# Interface mutations in an antibody Fv designed against a DUF6879 protein

The target is a DUF6879 domain-containing protein from Streptomycetaceae.

Target sequence: MSDPLPAAGGTYLDQEAYIADFERRFWNLGSEGFWKLERMQSYDEGDFPSWQALRRGDWEESLRLIEELRTEYEEYYGKISAAGFALHRVRVVERPIAPYIQWELHLLRTKYEYGERVSVLDATEIVGDETGGPLPELCVLGTEAVYVLDYTPAGAPNGAVRHTDPAMVTRARALIRRLHSAGEPLESYFRREVAELPPPRGV

Starting Fv, numbered sequentially along each chain: VH: QITLKESGPTLVKPTQTLTLTCTVSGFSVVVYTMNWIRQPPGKALEWLGVIFMSGTKVYNAAFMSRLTITKDNSKNQVVLTMNNMDPVDTATYYCARLGRGGGIDNEAYWGQGTLVTVSS VL: DIQMTQSPSSLSASVGDRVTITCKASQDVEEYLAWYQQKPGKAPKLLIYDASTRATGVPDRFSGSGYGTDFTFTISSLQPEDIATYFCQQDLDARKTFGQGTKLEIK

All structures and outcomes here are computed predictions, and none comes from an experiment.

## Trial 1: heavy-chain R100K

Heavy-chain R100K leaves predicted binding about level with the starting design, which serves as the reference. In CDR-H3, arginine and lysine both lie against target R24. Each offers a long aliphatic stem and a positive tip, so the guanidinium group appears dispensable in this setting. The mutation is not kept.

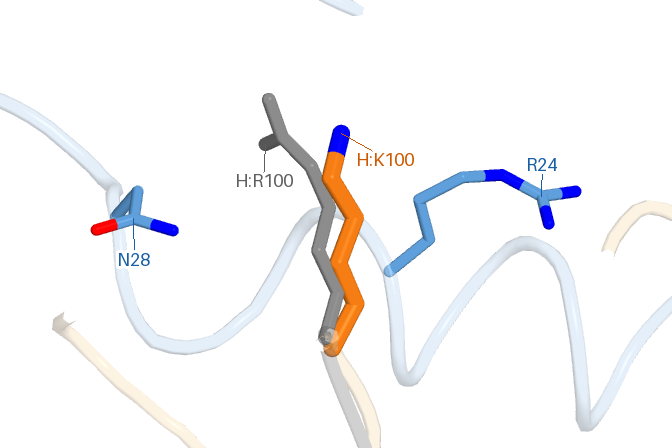
Heavy-chain R100K beside target R24 and N28, with the old side chain in gray, the new one in orange and target residues in blue. Only one of the repeated predictions is pictured each time, with dashes for its possible hydrogen bonds; a bond that most other predictions lack is treated as absent in the text.

## Trial 2: heavy-chain V58I

Heavy-chain V58I is expected to be neutral. This CDR-H2 position rests against target E16 with either side chain, and the added carbon finds no new partner. A hydrogen bond appears elsewhere, between heavy-chain S28 and target E75, without evident benefit. The reference keeps valine.

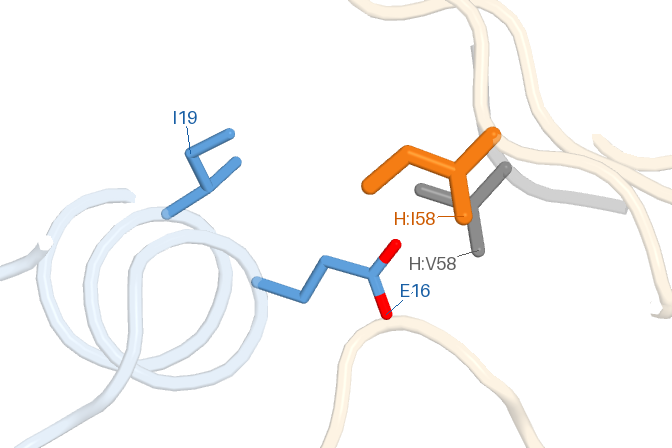
Heavy-chain V58I with target E16 and I19.

## Trial 3: heavy-chain F52Y/M53G and light-chain A94N

Combining heavy-chain F52Y/M53G with light-chain A94N gives a large predicted loss. In the reference CDR-H2, F52 covers target I19 and E23, while M53 meets target E23 and W27. Light-chain A94 only grazes target E16 and A20.

The variant cannot be placed reliably on the target, so its contacts are unknown. Deleting the methionine side chain and adding a hydroxyl to the neighboring ring may spoil a nonpolar patch, but no single mutation can be blamed.

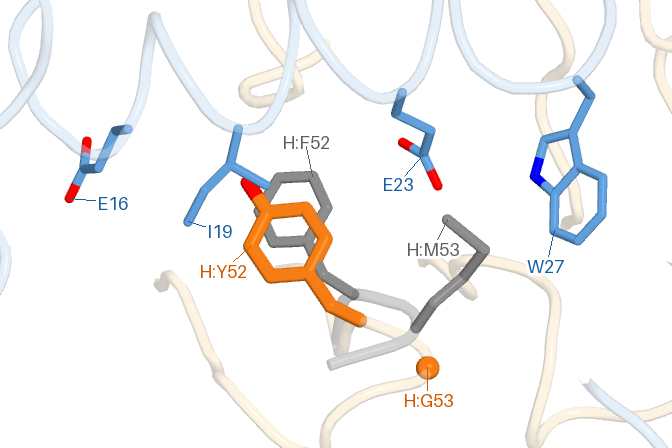
Heavy-chain F52Y/M53G overlaid on the reference pose, near target I19, E23 and W27.

## Trial 4: heavy-chain T33H/F52I/G102Y

Heavy-chain T33H/F52I/G102Y is predicted to impair binding severely. It alters three contacting residues: T33 in CDR-H1 hydrogen-bonds to target E23, F52 lies over target I19 and E23, and G102 in CDR-H3 makes a backbone hydrogen bond to target K79. No dependable model of the new complex emerges. Histidine may fit poorly, isoleucine lacks the flat aromatic face, and tyrosine restricts a backbone that glycine leaves flexible; any of these could contribute.

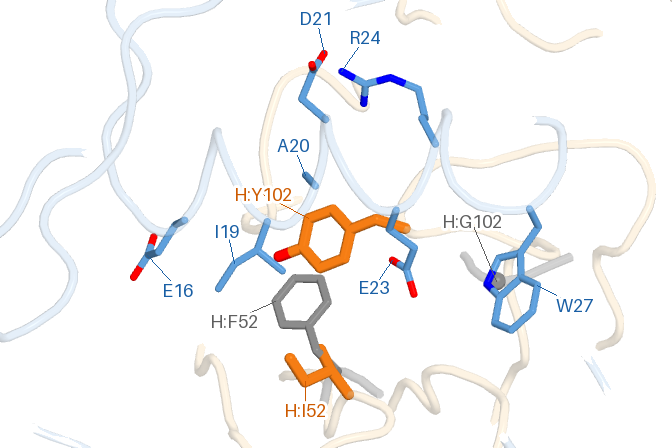
Heavy-chain F52I/G102Y superimposed on the reference pose, with target residues including I19, E23, R24 and W27.

## Trial 5: heavy-chain Y32L/V58A and light-chain R95Y

Heavy-chain Y32L/V58A with light-chain R95Y is expected to hurt badly. In the reference, heavy-chain Y32 leans on target K79, while target E16 receives both packing from heavy-chain V58 and a salt bridge from light-chain R95 in CDR-L3. The variant's position is uncertain. Tyrosine cannot replace arginine's charge, which is a plausible cause, although the two smaller heavy-chain side chains may also matter.

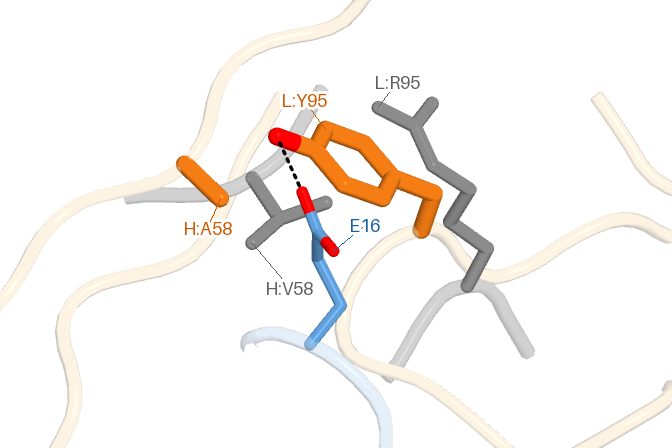
Light-chain R95Y and heavy-chain V58A around target E16.

## Trial 6: light-chain A94L

Light-chain A94L makes essentially no difference to predicted binding. Alanine merely brushes target E16 and A20, whereas leucine settles against both and reaches target I19. Meanwhile, heavy-chain M53, T56 and V58 lose their packing with target E23, I19 and E16, respectively. The larger side chain seems to trade one set of contacts for another, and alanine stays.

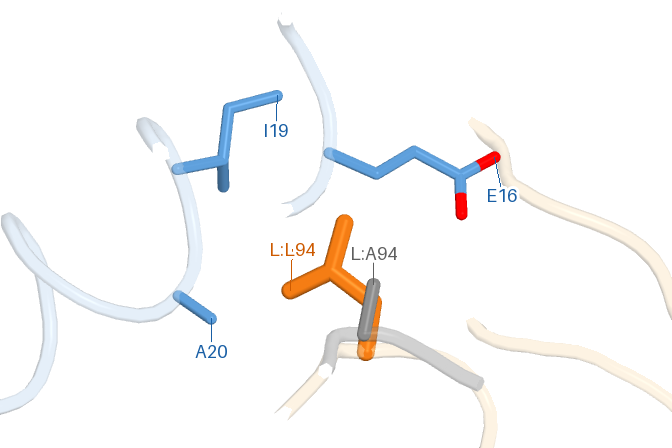
Light-chain A94L beside target E16, I19 and A20.

## Trial 7: heavy-chain V30N/T33R

A large predicted loss follows from heavy-chain V30N/T33R. Both positions belong to CDR-H1, where V30 sits against target E72 and E75 and T33 hydrogen-bonds to target E23. Arginine could in principle pair with that glutamate, yet the variant has no trustworthy binding mode. It may be too bulky for the site, although its effect cannot be separated from that of the polar substitution at position 30.

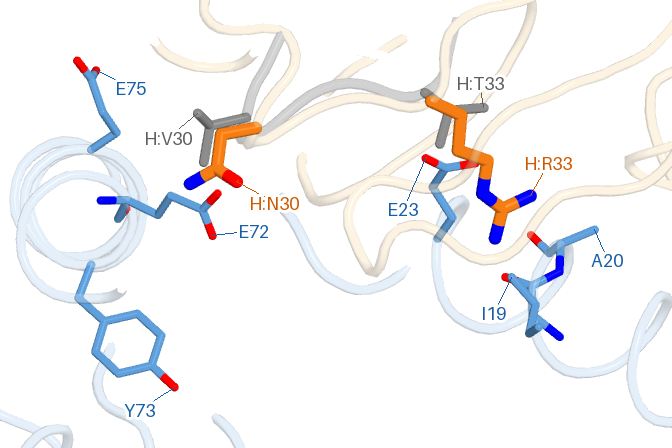
Heavy-chain V30N/T33R laid onto the reference pose, near target E23, E72 and E75.

## Trial 8: heavy-chain T33V/V58I/G101P

Heavy-chain T33V/V58I/G101P is predicted to impair binding greatly, and the complex is too uncertain for its contacts to be read. V58I is neutral alone, so suspicion falls on the other mutations. Valine matches threonine's shape but lacks the hydroxyl that bonds to target E23. Heavy-chain G101 hardly reaches that glutamate, but proline there could distort CDR-H3.

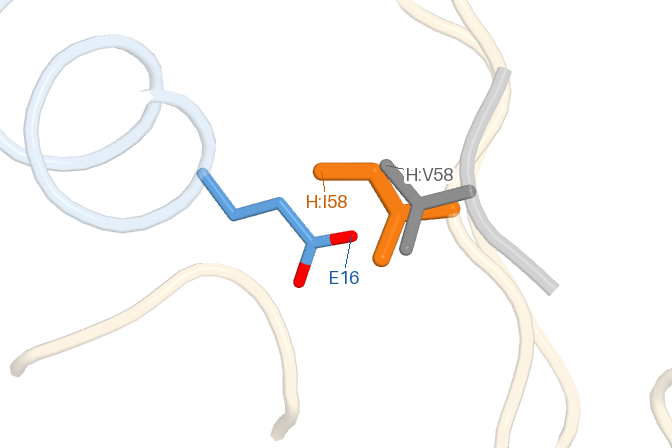
Heavy-chain V58I next to target E16.

## Trial 9: heavy-chain S28Y/V30N and light-chain R95N

Heavy-chain S28Y/V30N together with light-chain R95N produces a steep predicted loss. In the reference, heavy-chain S28 skims target E75, heavy-chain V30 contacts target E72 and E75, and light-chain R95 pairs with target E16. No reliable geometry is available for the variant. As in trial 5, the charge facing E16 is removed, but again alongside other changes that could share the blame.

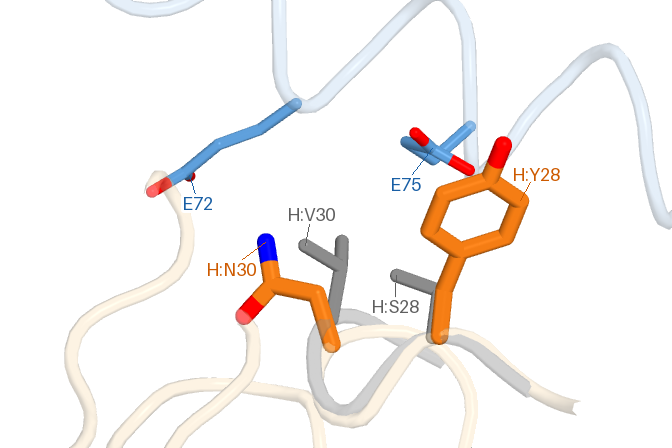
Heavy-chain S28Y/V30N overlaid on the reference pose, with target E72 and E75.

## Trial 10: heavy-chain V30N/Y32D

Heavy-chain V30N/Y32D is expected to hurt. Asparagine keeps valine's packing with target E72 and now hydrogen-bonds to target E75, while aspartate replaces tyrosine's packing against target K79 with a salt bridge. Heavy-chain S28 also gains a hydrogen bond to target E75, and heavy-chain M53 reaches target F26.

These contacts look favorable and do not explain the loss. One possibility is that the new polar pairs fail to repay the cost of shedding water and giving up nonpolar surface. The starting design remains the reference.

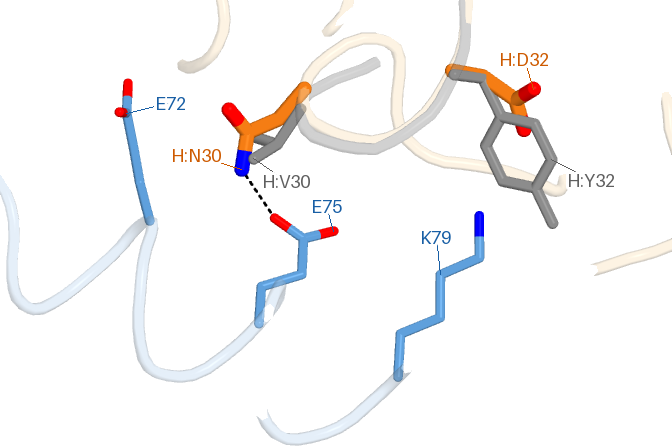
Heavy-chain V30N/Y32D with target E72, E75 and K79.

## Trial 11: light-chain L92R

Light-chain L92R is predicted to improve binding. This CDR-L3 residue makes the same backbone hydrogen bond to target R24 before and after. The differences lie elsewhere: heavy-chain I104 now meets target K79, and light-chain Y32 hydrogen-bonds to target R25. The benefit may therefore be indirect, perhaps a small adjustment in how the loops sit. L92R is carried forward in the new reference.

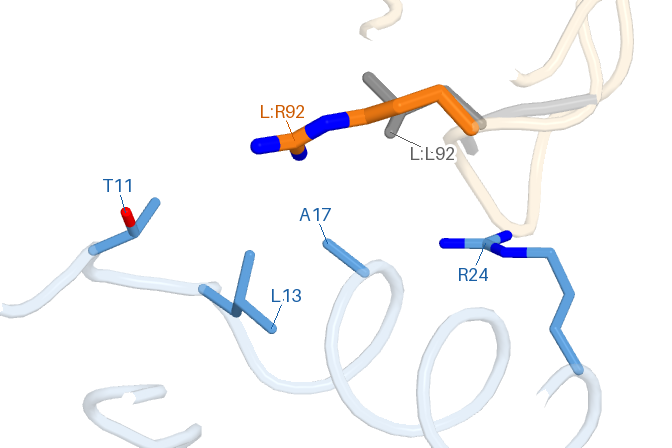
Light-chain L92R with target T11, L13, A17 and R24.

## Trial 12: heavy-chain V58A

On its own, heavy-chain V58A brings a predicted loss. Alanine still touches target E16, as valine does, so no partner disappears to account for it. Since isoleucine is tolerated in trial 2, a reasonable inference is that a lone methyl group covers the glutamate less well. The reference is unchanged.

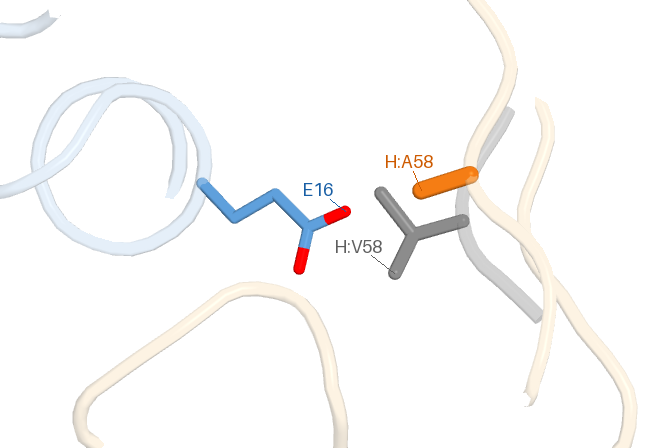
Heavy-chain V58A beside target E16.

## Trial 13: heavy-chain T33Q/V58A

Heavy-chain T33Q/V58A is expected to help. Because V58A alone is unfavorable against the same reference, the credit goes to T33Q, at least in this pairing. Glutamine preserves threonine's hydrogen bond to target E23, though not its packing there, and alanine stays against target E16. A longer, neutral, flexible donor may reach E23 with better geometry.

Nearby, heavy-chain S28 gains packing with target E75, heavy-chain V31 exchanges target E75 for W27, and heavy-chain F52 extends onto target A20. Light-chain E30 loses its salt bridge to target R162, and light-chain Y32 its hydrogen bond to target R25, so neither link seems essential. Both mutations enter the reference.

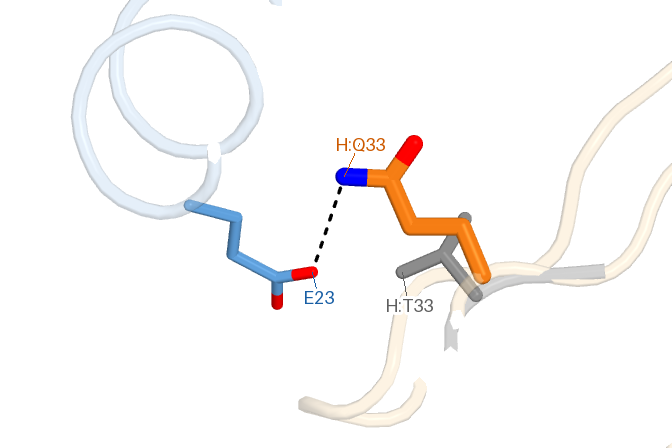
Heavy-chain T33Q with target E23.

## Trial 14: heavy-chain G99P and light-chain D91Y/D93A

Heavy-chain G99P with light-chain D91Y/D93A yields a predicted gain. Heavy-chain position 99 has no persistent target contact in either form. Light-chain Y91 retains the backbone hydrogen bond to target R24, and light-chain A93 gives up aspartate's marginal contact with target A20 and R24.

Elsewhere, heavy-chain R100 now lies against target E23 and hydrogen-bonds to its backbone. Target K79 gains a hydrogen bond with heavy-chain Y32, but loses its backbone bond with heavy-chain V31 and its packing with heavy-chain I104. Proline may stiffen CDR-H3 usefully, and removing two carboxylates may suit a glutamate-rich site, but the contributions are not separated. All three mutations are carried forward.

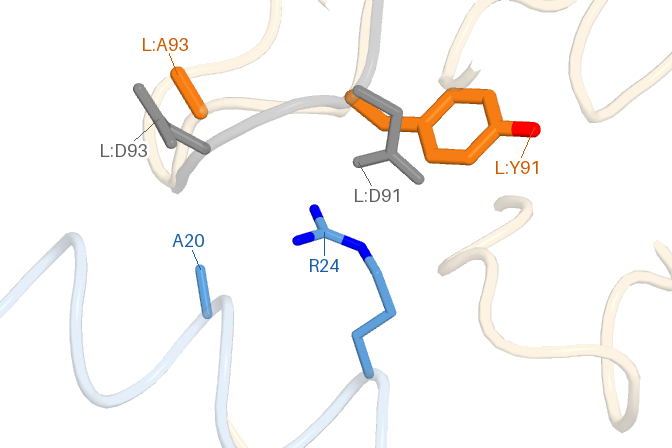
Light-chain D91Y/D93A near target A20 and R24.

## Trial 15: heavy-chain S28Y and light-chain R95Q

Pairing heavy-chain S28Y with light-chain R95Q is predicted to impair binding sharply. In the reference, the serine fits against target E75 and the arginine forms the salt bridge to target E16. The variant finds no convincing placement. Glutamine cannot supply the positive charge, and tyrosine may crowd E75, so either could be responsible. Neither is kept.

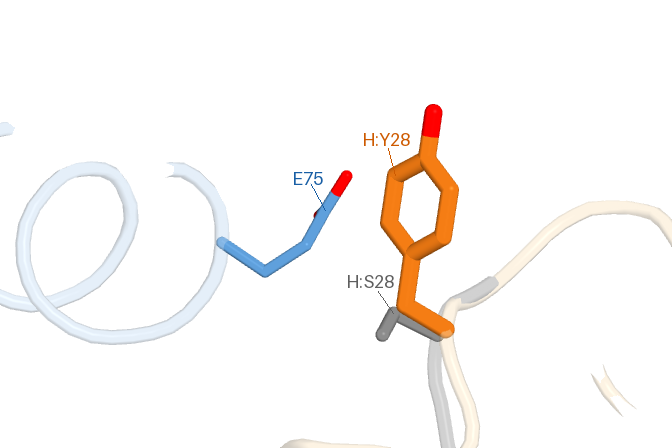
Heavy-chain S28Y superimposed on the reference pose beside target E75.

## Trial 16: heavy-chain V30I/F52N and light-chain A94S

Heavy-chain V30I/F52N with light-chain A94S results in a large predicted loss. Isoleucine adds target Y76 to valine's contacts with E72 and E75, and serine adds hydrogen bonding with the backbone of target E16. At heavy-chain position 52, however, phenylalanine spans target I19, A20 and E23, whereas asparagine reaches only I19.

Among other shifts, heavy-chain K57 gains a salt bridge to target D47, while heavy-chain V31 leaves target Y76 and heavy-chain Y32 loses its bond to target K79. Removal of the aromatic ring is a likely cause, though it is not tested alone. The reference stands.

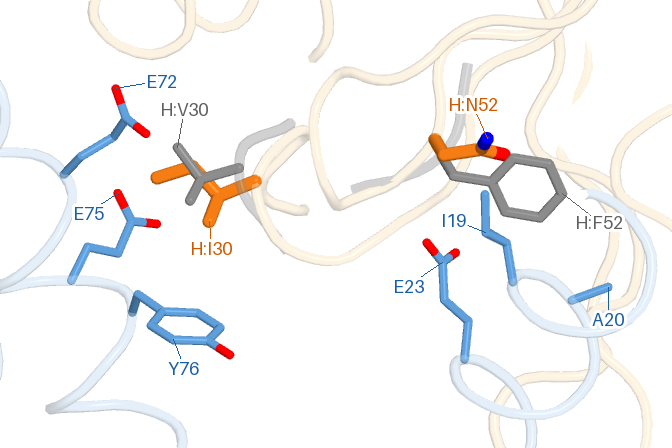
Heavy-chain V30I/F52N with target I19, A20, E23, E72, E75 and Y76.

## The resulting design and the target's preferences

The best design is that of trial 14, which carries heavy-chain T33Q/V58A/G99P and light-chain D91Y/L92R/D93A. It represents a large predicted gain over the start, and its interface is modelled with confidence.

Final Fv: VH: QITLKESGPTLVKPTQTLTLTCTVSGFSVVVYQMNWIRQPPGKALEWLGVIFMSGTKAYNAAFMSRLTITKDNSKNQVVLTMNNMDPVDTATYYCARLPRGGGIDNEAYWGQGTLVTVSS VL: DIQMTQSPSSLSASVGDRVTITCKASQDVEEYLAWYQQKPGKAPKLLIYDASTRATGVPDRFSGSGYGTDFTFTISSLQPEDIATYFCQQYRAARKTFGQGTKLEIK

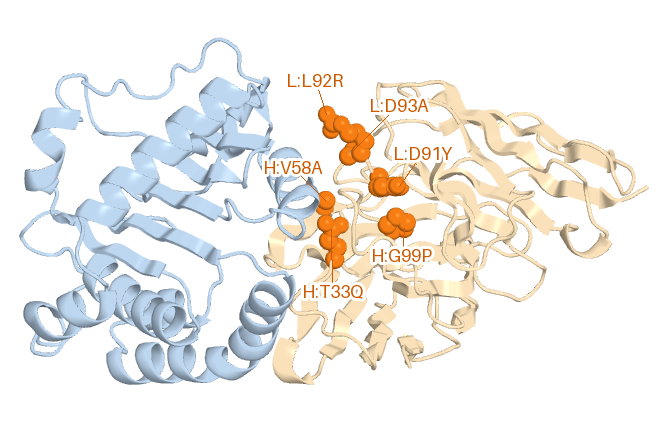
The whole final complex, with the target in pale blue, the binder in pale orange and side chains that differ from the start as orange spheres.

The predictions favor a binder that combines nonpolar cover with well-placed polar partners along the target helix bearing E16, I19, A20, E23 and R24. Heavy-chain F52 and M53 provide the cover, with methionine extending to target F26 and W27. Target E23 is best served by a neutral hydrogen-bond donor at heavy-chain position 33, glutamine ahead of threonine, and target E16 by arginine at light-chain position 95. Beside E16, valine or isoleucine suits heavy-chain position 58; the alanine in the final design is a predicted loss on its own.

Around target E72, E75, Y76 and K79, the favored CDR-H1 keeps a small residue at 28, valines at 30 and 31, and tyrosine at 32, while heavy-chain D105 pairs with K79. Light-chain positions 91 and 92 hold target R24 through their backbones, which leaves room to vary the side chains. The predictions prefer arginine at 92 and, as a set, a less acidic CDR-L3 with proline at heavy-chain position 99.

They argue against replacing heavy-chain F52 or light-chain R95, and against histidine, arginine or valine at heavy-chain position 33, although all of those warnings come from combined mutations. They also discourage trading CDR-H1 packing for polar pairs, since an added hydrogen bond or salt bridge does not by itself mean stronger predicted binding.